The target is ribonuclease VapC from Actinomycetes.

Target sequence: MALRIVVDPNVWIAALITDKDDAATVLVARAVLAGDVTAVVSPHLLAELASVLARPKLRRWITPEDAAALVSDLTAIGEPHADPADPPARCRDPKDDYLVALAEAAGALLVTGDGDLLEMEGPKPPTVTPRGLLELLRP

Starting antibody Fv, with heavy and light chains each numbered sequentially: VH: QVQLVQSGAEVKKPGASVKVSCKAFGYDLFFSYVHWVRQAPGQGLEWVGWIRPRFGSTNYAQKFQGRVTMTRDTSISTAYMELSRLRSDDTAVYYCARLQKNNSDIDIWGQGTMVTVSS VL: DIQMTQSPSSVSASVGDRVTIACRASESIGKYLNWYQQRPGKAPQLLIYAASNLKSGVPSRFSGSGSGTDFTLTINSLQPEDFATYYCQQSSTMRPTFGGGTKLEIK

The predicted pose of the binder on its target:
Amino acid sequence: MALRIVVDPNVWIAALITDKDDAATVLVARAVLAGDVTAVVSPHLLAELASVLARPKLRRWITPEDAAALVSDLTAIGEPHADPADPPARCRDPKDDYLVALAEAAGALLVTGDGDLLEMEGPKPPTVTPRGLLELLRP
Amino acid sequence: QVQLVQSGAEVKKPGASVKVSCKAFGYDLFFSYVHWVRQAPGQGLEWVGWIRPRFGSTNYAQKFQGRVTMTRDTSISTAYMELSRLRSDDTAVYYCARLQKNNSDIDIWGQGTMVTVSS
Amino acid sequence: DIQMTQSPSSVSASVGDRVTIACRASESIGKYLNWYQQRPGKAPQLLIYAASNLKSGVPSRFSGSGSGTDFTLTINSLQPEDFATYYCQQSSTMRPTFGGGTKLEIK
Repeated sequence: MALRIVVDPNVWIAALITDKDDAATVLVARAVLAGDVTAVVSPHLLAELASVLARPKLRRWITPEDAAALVSDLTAIGEPHADPADPPARCRDPKDDYLVALAEAAGALLVTGDGDLLEMEGPKPPTVTPRGLLELLRP
Repeated sequence: QVQLVQSGAEVKKPGASVKVSCKAFGYDLFFSYVHWVRQAPGQGLEWVGWIRPRFGSTNYAQKFQGRVTMTRDTSISTAYMELSRLRSDDTAVYYCARLQKNNSDIDIWGQGTMVTVSS
Repeated sequence: DIQMTQSPSSVSASVGDRVTIACRASESIGKYLNWYQQRPGKAPQLLIYAASNLKSGVPSRFSGSGSGTDFTLTINSLQPEDFATYYCQQSSTMRPTFGGGTKLEIK
């Protein structure tokens, strides 16, 4: 049974721009795209990913064609889930409230490098770093 | 232990095509760029293009546009460069490479593939 | 595309000499300039990236300087293993281009 995760868009960005092919973000991205874990996706998450990949400063690493292809791949292979309505205000950055709510509603692990999300107090979905996820995938 | 290993030397006649392979060992092509660079005998280095294997996207030097096709097979960690309508001035060693970028000091070059075009 | 011009095309020098190789870009490339060494029959190898940063393991007798359009590679106190061909390469765009090369020969 494949583990179900919600991947912070910033993990995808880090995987695409790093020059380290064994970086934890790259290995997580590979696991998702190979089907070794199930990525839960939602309309908001996919739109946010498309938005961040469109930033002009990323053109040095990511062509618009590559950005569109990644979003298309995740739409095709991801487990679709509706975005929760009115996500509770829980995050220091309110733009992340949807992400936490999605992972919670889906019963999925949230995968992020953001210290604010990792150290968030109170009820939240299980939250791990990319490195932490990789450790969970090892027998 | 990290390396790029290319297919062997080729001898071709003008008008033919050649396809060179580049297989990665200990190194994941997944999100990287594979560049192709050629060097005619006694001449300098000339960038041919790149492929990004995960997405299949390519970028070709203008000189090769319409004659070069770069492809990949990610299941065997291999990139390919095909050059068509060969002529004698295509005689060169063809390298595949991961070129340095960002703040990394990493570069990885294949051993080169000699392609000879003669009548 | 950005054109890279190297000079001189060849240099004759003796062990212990100091050699300077120039590279000029057709437009500003900031500091995005690499230097490669190529020995006969071998693939090129990175020496210097971002104009002045030595790759790990490269001897300190190699140095690079410059920014914008004008760059230099300097080799202090040449050693026998330094006789090779040197290339600059811009990494400012997704379409890298190389200089014509400088062959360093023993006098």

Nothing here is measured in a lab: the structures are predicted, and each effect is judged by the prediction model's score for the interface.

The first variant combines heavy p.Phe30Arg and p.Tyr33His in CDR-H1 and is predicted to bind worse than the starting design. Heavy Phe30 rests against target Arg30 and Leu33, while heavy Tyr33 hydrogen-bonds to the backbone of target Trp61. The variant docks differently, with the arginine only grazing target Trp61 and the histidine target Asp73. The original pair probably helps set the orientation, and the start remains the incumbent.

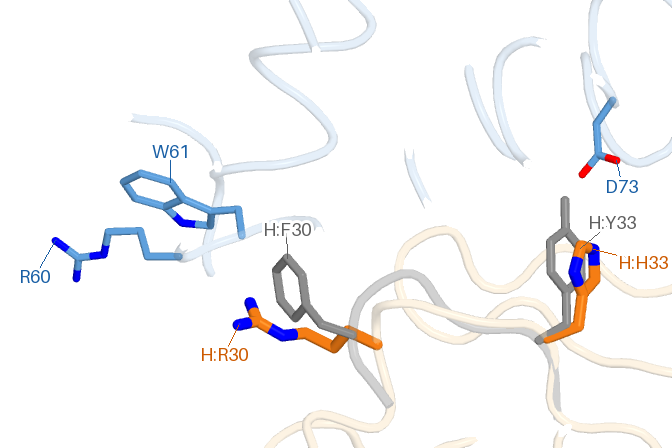
Heavy p.Phe30Arg and p.Tyr33His, with the old binder overlaid on the new pose, old side chains in gray, new ones in orange and target Arg60, Trp61 and Asp73 in blue. Dashes in these pictures mark polar contacts in a single prediction; the text goes by what most predictions agree on, which may be fewer bonds.

With heavy p.Tyr33Ile and p.Ser57Asn, the modelled interaction gets much weaker. Isoleucine cannot supply the tyrosine's hydrogen bond to target Trp61, and asparagine alters the reach of a CDR-H2 residue that bonds to target Asp66. The model cannot place this variant reliably, so disruption of these bonds is only a plausible cause.

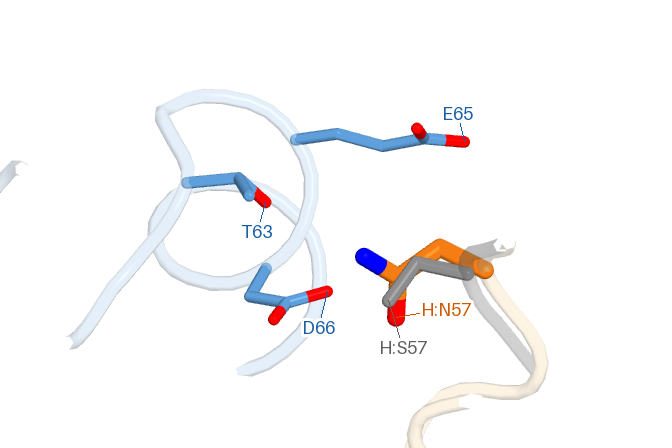
Heavy p.Ser57Asn, overlaid on the incumbent's pose, with target Thr63, Glu65 and Asp66.

Heavy p.Lys101Arg and p.Asn102Tyr, both in CDR-H3, give a variant far inferior by the score. In the incumbent, heavy Lys101 lies against target Asp19, and heavy Asn102 hydrogen-bonds to target Trp61 and the Ile17 backbone. Two larger side chains may not fit this arrangement, but there is no dependable pose to confirm that.

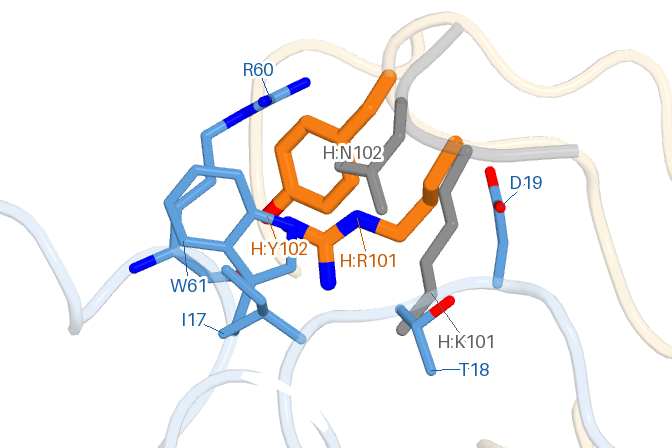
Heavy p.Lys101Arg and p.Asn102Tyr, overlaid on the incumbent's pose, with target Ile17, Asp19 and Trp61.

Heavy p.Arg98Asn together with light p.Met94Leu is predicted to bind much better, and this variant becomes the incumbent. Heavy Arg98 in CDR-H3 gives up a salt bridge to target Asp21 and a bond to the Asp19 backbone, and the asparagine finds no lasting partner. In CDR-L3, light Leu94 keeps methionine's contact with target Arg60 but not Thr63. These losses do not explain the gain. It may come from resettling elsewhere, as heavy Lys101 acquires hydrogen bonds to target Thr18, Asp19 and Trp61.

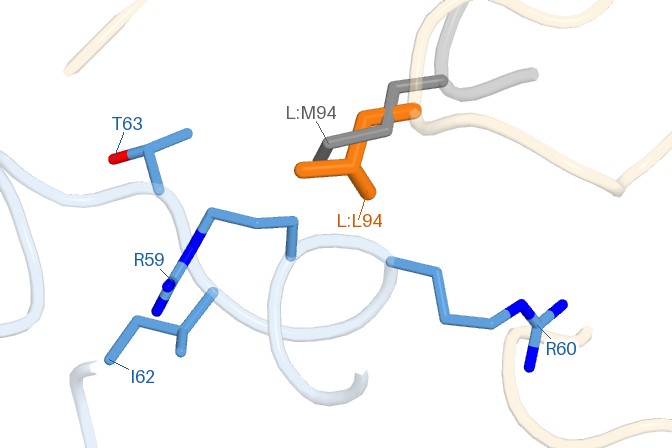
Light p.Met94Leu with target Arg59, Arg60, Ile62 and Thr63.

Light p.Ser92Val and p.Leu94Gln make the modelled interaction much weaker. Light Ser92 only brushes target Arg60 in the incumbent, whereas light Leu94 packs against it. A polar amide may be a poor substitute for that hydrophobic contact, although the variant's placement is uncertain and the valine could also be responsible.

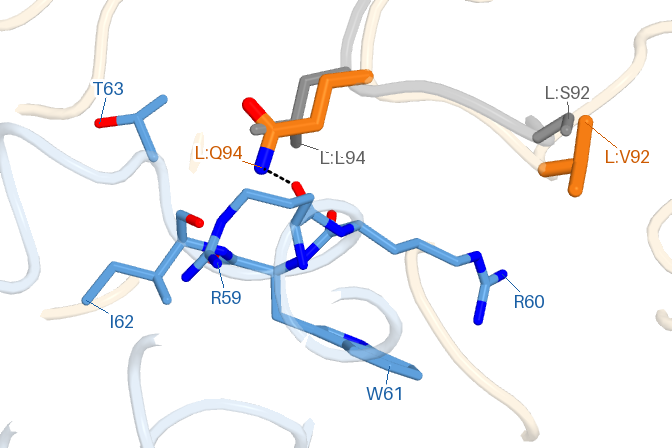
Light p.Ser92Val and p.Leu94Gln beside the target stretch from Arg59 to Thr63.

The reversion heavy p.Asn98Arg, paired with light p.Gly30Glu, is superior by the score, and both mutations carry forward. Heavy Arg98 recovers its bonds to target Asp19 and Asp21. In CDR-L1, light Glu30 forms a salt bridge with target Arg60 where glycine has no stable contact. Each new charge meets its opposite, so either could help. The result also suggests that the earlier gain owes more to light Leu94 than to removing the arginine.

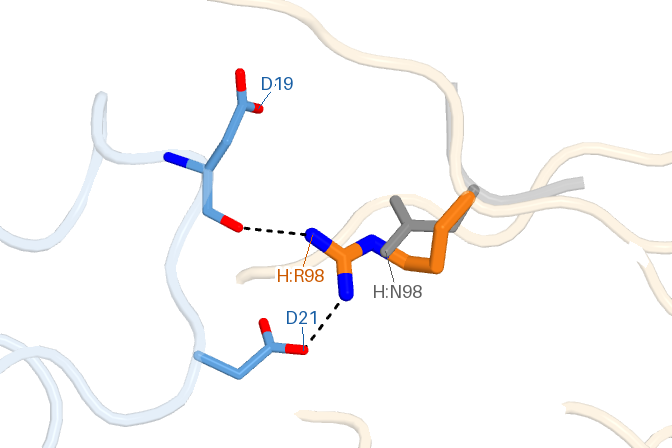
Heavy p.Asn98Arg with target Asp19 and Asp21.

A variant carrying heavy p.Asn102Ile and light p.Ser91Tyr is predicted to bind worse. Heavy Ile102 keeps the main-chain bond to target Asp19 and the contact with Trp61, but lacks asparagine's hydrogen bond to the target Ile17 backbone. Light Tyr91 makes no persistent contact, where serine just reaches target Arg60. The missing polar bond is a likely cost.

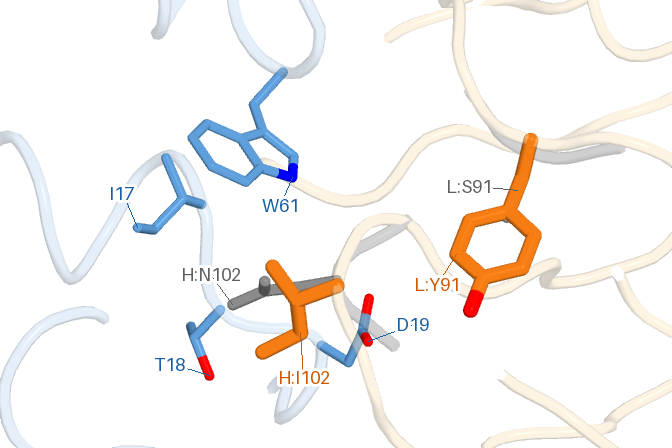
Heavy p.Asn102Ile and light p.Ser91Tyr with target Ile17, Thr18, Asp19 and Trp61.

Combining heavy p.Phe55Tyr and p.Asn103Lys is far inferior by the score. Heavy Phe55 in CDR-H2 sits against the target helix bearing Asp66, Ala69 and Leu70. Tyrosine loses target Leu70, and nearby heavy Arg52 loses its bonds to the backbones of target Leu16 and Trp61. The added hydroxyl may be unwelcome in this largely nonpolar spot. The lysine, for its part, gives up only a marginal contact with target Asp19.

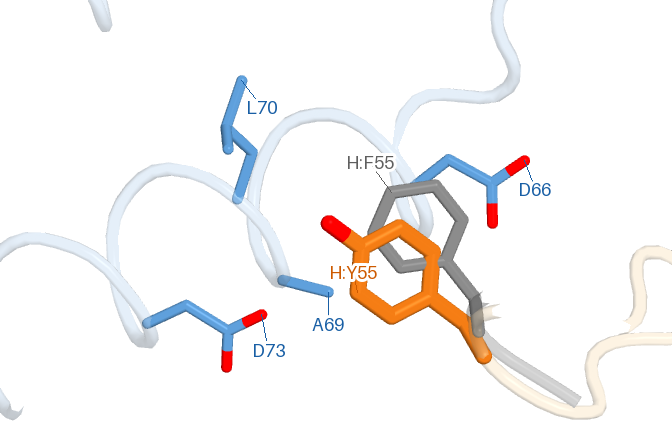
Heavy p.Phe55Tyr with target Asp66, Ala69, Leu70 and Asp73.

When heavy p.Lys101Leu and p.Ser104Met are introduced, the modelled interaction gets much weaker. The leucine retains lysine's contacts and also reaches target Ile17. The methionine trades serine's hydrogen bond to target Asp19 for packing against Arg60 and Trp61. Meanwhile heavy Tyr27, Ser32 and Arg98 each lose a contact with target Asp19 or Asp21. Extra hydrophobic packing apparently does not repay a looser hold on this acidic loop.

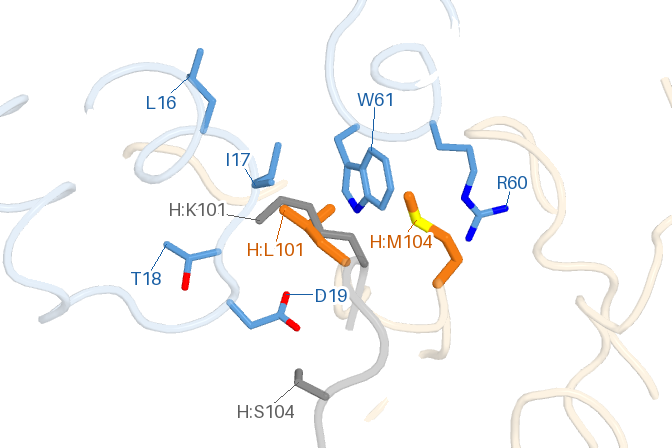
Heavy p.Lys101Leu and p.Ser104Met with target Ile17, Asp19, Arg60 and Trp61.

Heavy p.Arg54Tyr with light p.Ser92Tyr is predicted to bind better and takes over as the incumbent. Heavy Tyr54 stays against target Leu33 and replaces the salt bridge to Asp73 with a hydrogen bond. A ring tipped with a hydroxyl plausibly suits those nonpolar and acidic neighbours. Light Tyr92 keeps serine's main-chain bond to target Arg60, which heavy Lys101 now also engages. Neither tyrosine can be credited alone.

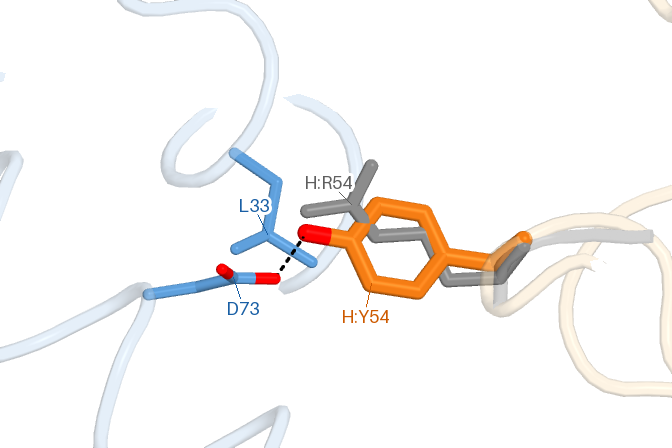
Heavy p.Arg54Tyr with target Leu33 and Asp73.

The pairing of heavy p.Tyr54Lys and light p.Tyr32Arg is far inferior by the score. Heavy Lys54 touches target Leu33 and forms a salt bridge with Asp73, much as arginine does there. Light Arg32, however, puts a positive charge against target Arg60 in place of an aromatic ring, and heavy Lys101 loses its hydrogen bonds to that residue. Repulsion is a reasonable suspect, though losing heavy Tyr54 may contribute.

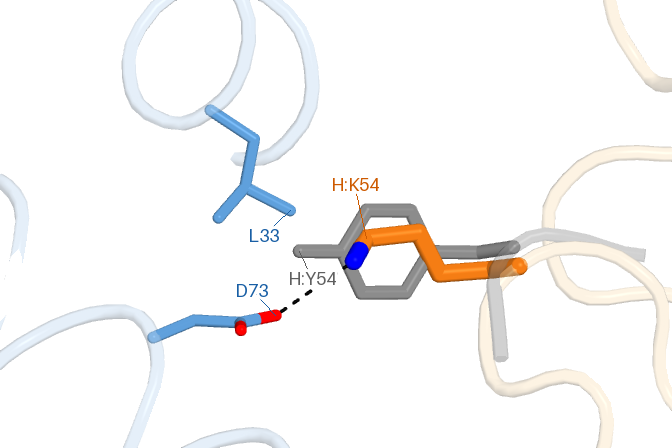
Heavy p.Tyr54Lys with target Leu33 and Asp73.

With heavy p.Phe55Leu and p.Asn102Arg, the Fv is predicted to bind much worse. Phenylalanine spans target Leu16, Asp66, Ala69 and Leu70, but leucine reaches only Asp66. Heavy Arg102 lies against target Ile17 and Trp61 without asparagine's bond to the Ile17 backbone. Both losses echo earlier variants, and the first suggests that shape matters at heavy position 55 as well as hydrophobicity.

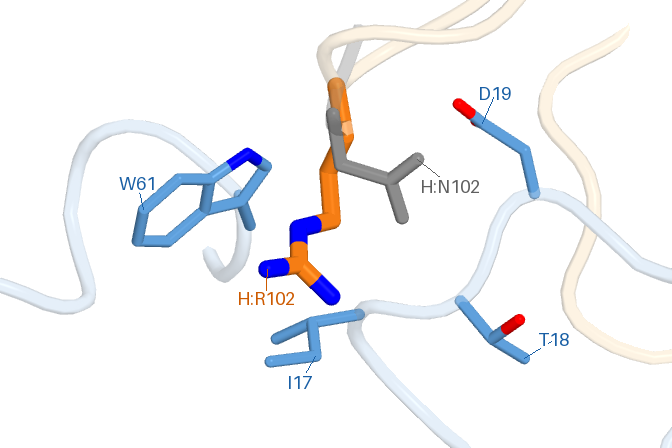
Heavy p.Asn102Arg with target Ile17, Thr18, Asp19 and Trp61.

Heavy p.Asp105Glu and p.Ile106Asp leave the score about level, so the incumbent stays. Neither acid at heavy position 105 holds a contact with the target. Heavy Ile106 leans on target Asp19 and Lys20, while its replacement drops the former and forms a salt bridge with the latter. The new charge pair may simply offset the lost packing.

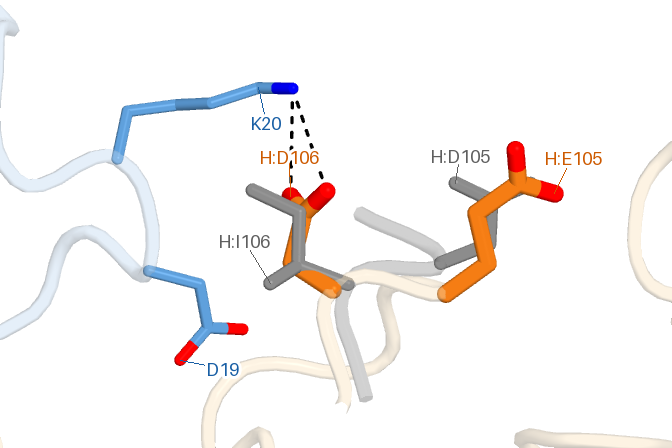
Heavy p.Asp105Glu and p.Ile106Asp with target Asp19 and Lys20.

After heavy p.Tyr27Glu and p.Arg98Lys, the modelled interaction is essentially unchanged, and neither mutation is kept. Heavy Lys98 reproduces arginine's bonds to target Asp19 and Asp21, suggesting that either cation serves. Heavy Glu27 still touches target Asp21, and its approach to the like charge of target Asp22 brings no evident net penalty.

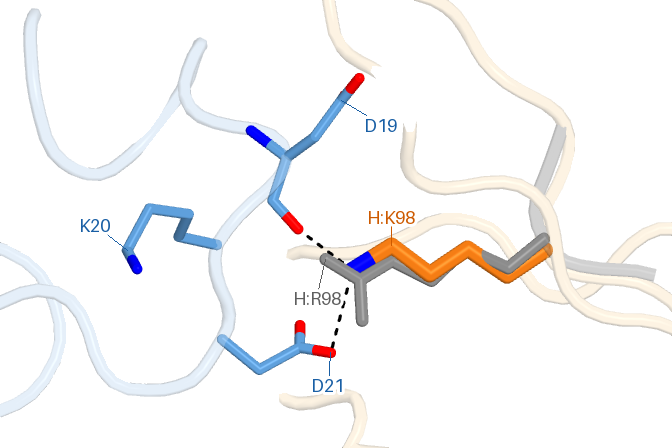
Heavy p.Arg98Lys with target Asp19, Lys20 and Asp21.

Heavy p.Lys101Trp plus light p.Leu94Ile is predicted to bind about as well as the incumbent and does not replace it. Tryptophan preserves the packing against target Arg60 and Trp61, removes a close like charge, and hydrogen-bonds to target Asp19 instead of Arg60. Light Ile94 retains target Arg60 but loses Trp61 and Ile62, which leucine reaches in this incumbent. Gains and losses may cancel.

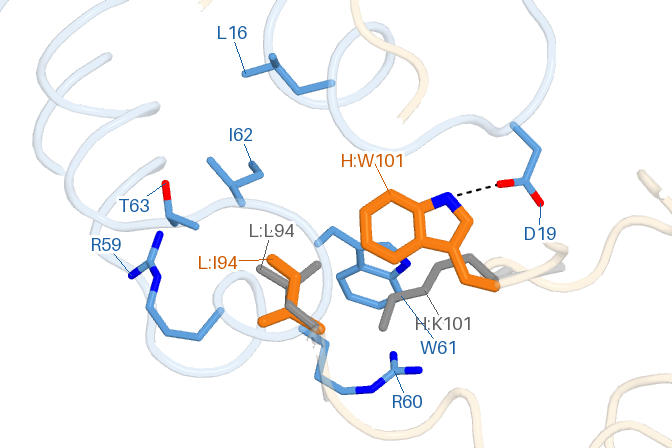
Heavy p.Lys101Trp and light p.Leu94Ile with target Asp19, Arg60, Trp61 and Ile62.

Heavy p.Phe55Asn and p.Ser104Arg yield a variant far inferior by the score. The asparagine hydrogen-bonds to target Asp66 and touches Ala69, but abandons Leu16 and Leu70. The arginine rests on target Trp61 and forfeits serine's bond to Asp19. Heavy Tyr54 also loses its bond to target Asp73. Reduced nonpolar contact and a weaker hold on the acidic loop are both plausible causes.

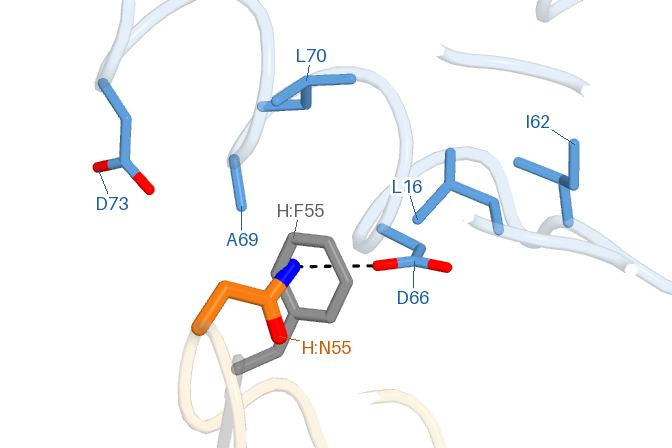
Heavy p.Phe55Asn with target Leu16, Asp66, Ala69 and Leu70.

The best design overall carries heavy p.Arg54Tyr and light p.Gly30Glu, p.Ser92Tyr and p.Met94Leu. It is predicted to bind much better than the start, and its interface is modelled with confidence.

Its sequence: VH: QVQLVQSGAEVKKPGASVKVSCKAFGYDLFFSYVHWVRQAPGQGLEWVGWIRPYFGSTNYAQKFQGRVTMTRDTSISTAYMELSRLRSDDTAVYYCARLQKNNSDIDIWGQGTMVTVSS VL: DIQMTQSPSSVSASVGDRVTIACRASESIEKYLNWYQQRPGKAPQLLIYAASNLKSGVPSRFSGSGSGTDFTLTINSLQPEDFATYYCQQSYTLRPTFGGGTKLEIK

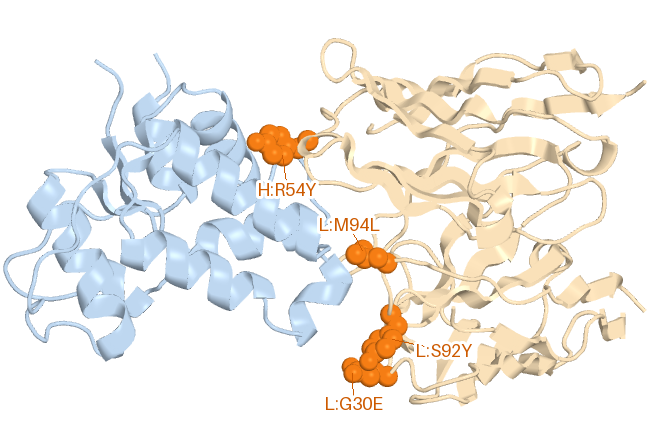
The whole final complex, with the target in pale blue, the binder in pale orange and side chains that differ from the start as orange spheres.

Against this target, the predictions favor aromatic side chains on the helical surface. Heavy Phe30 and Phe31 cover the patch around target Ala15, Leu16, Ala29 and Leu33, heavy Tyr54 links target Leu33 and Asp73, and heavy Phe55 reaches target Leu16 and Leu70. Polar support comes from heavy Tyr33 and Arg52, which bond to the target backbone, and heavy Ser57, which bonds to target Asp66.

Along target Ile17 to Asp21, they favor compact hydrogen-bonding residues, namely heavy Asn102 and Ser104. Arginine or lysine at heavy position 98 pairs with target Asp21, though that charge appears dispensable. Around target Arg60, they favor light Tyr32 and a branched hydrophobic residue at light position 94, with main-chain bonds from light Ser91 and Tyr92. Light Glu30 offers a complementary charge, but its salt bridge is not among the final design's stable contacts. Heavy positions 27, 101, 105 and 106 tolerate at least some substitutions.

The changes to avoid are replacing heavy Phe55, disturbing heavy Phe30 or Tyr33, putting bulky residues at heavy positions 102 and 104, and setting a positive charge at light position 32. Every variant changes two residues, so these preferences are inferences, firmest where different replacements repeatedly accompany a weaker modelled interaction.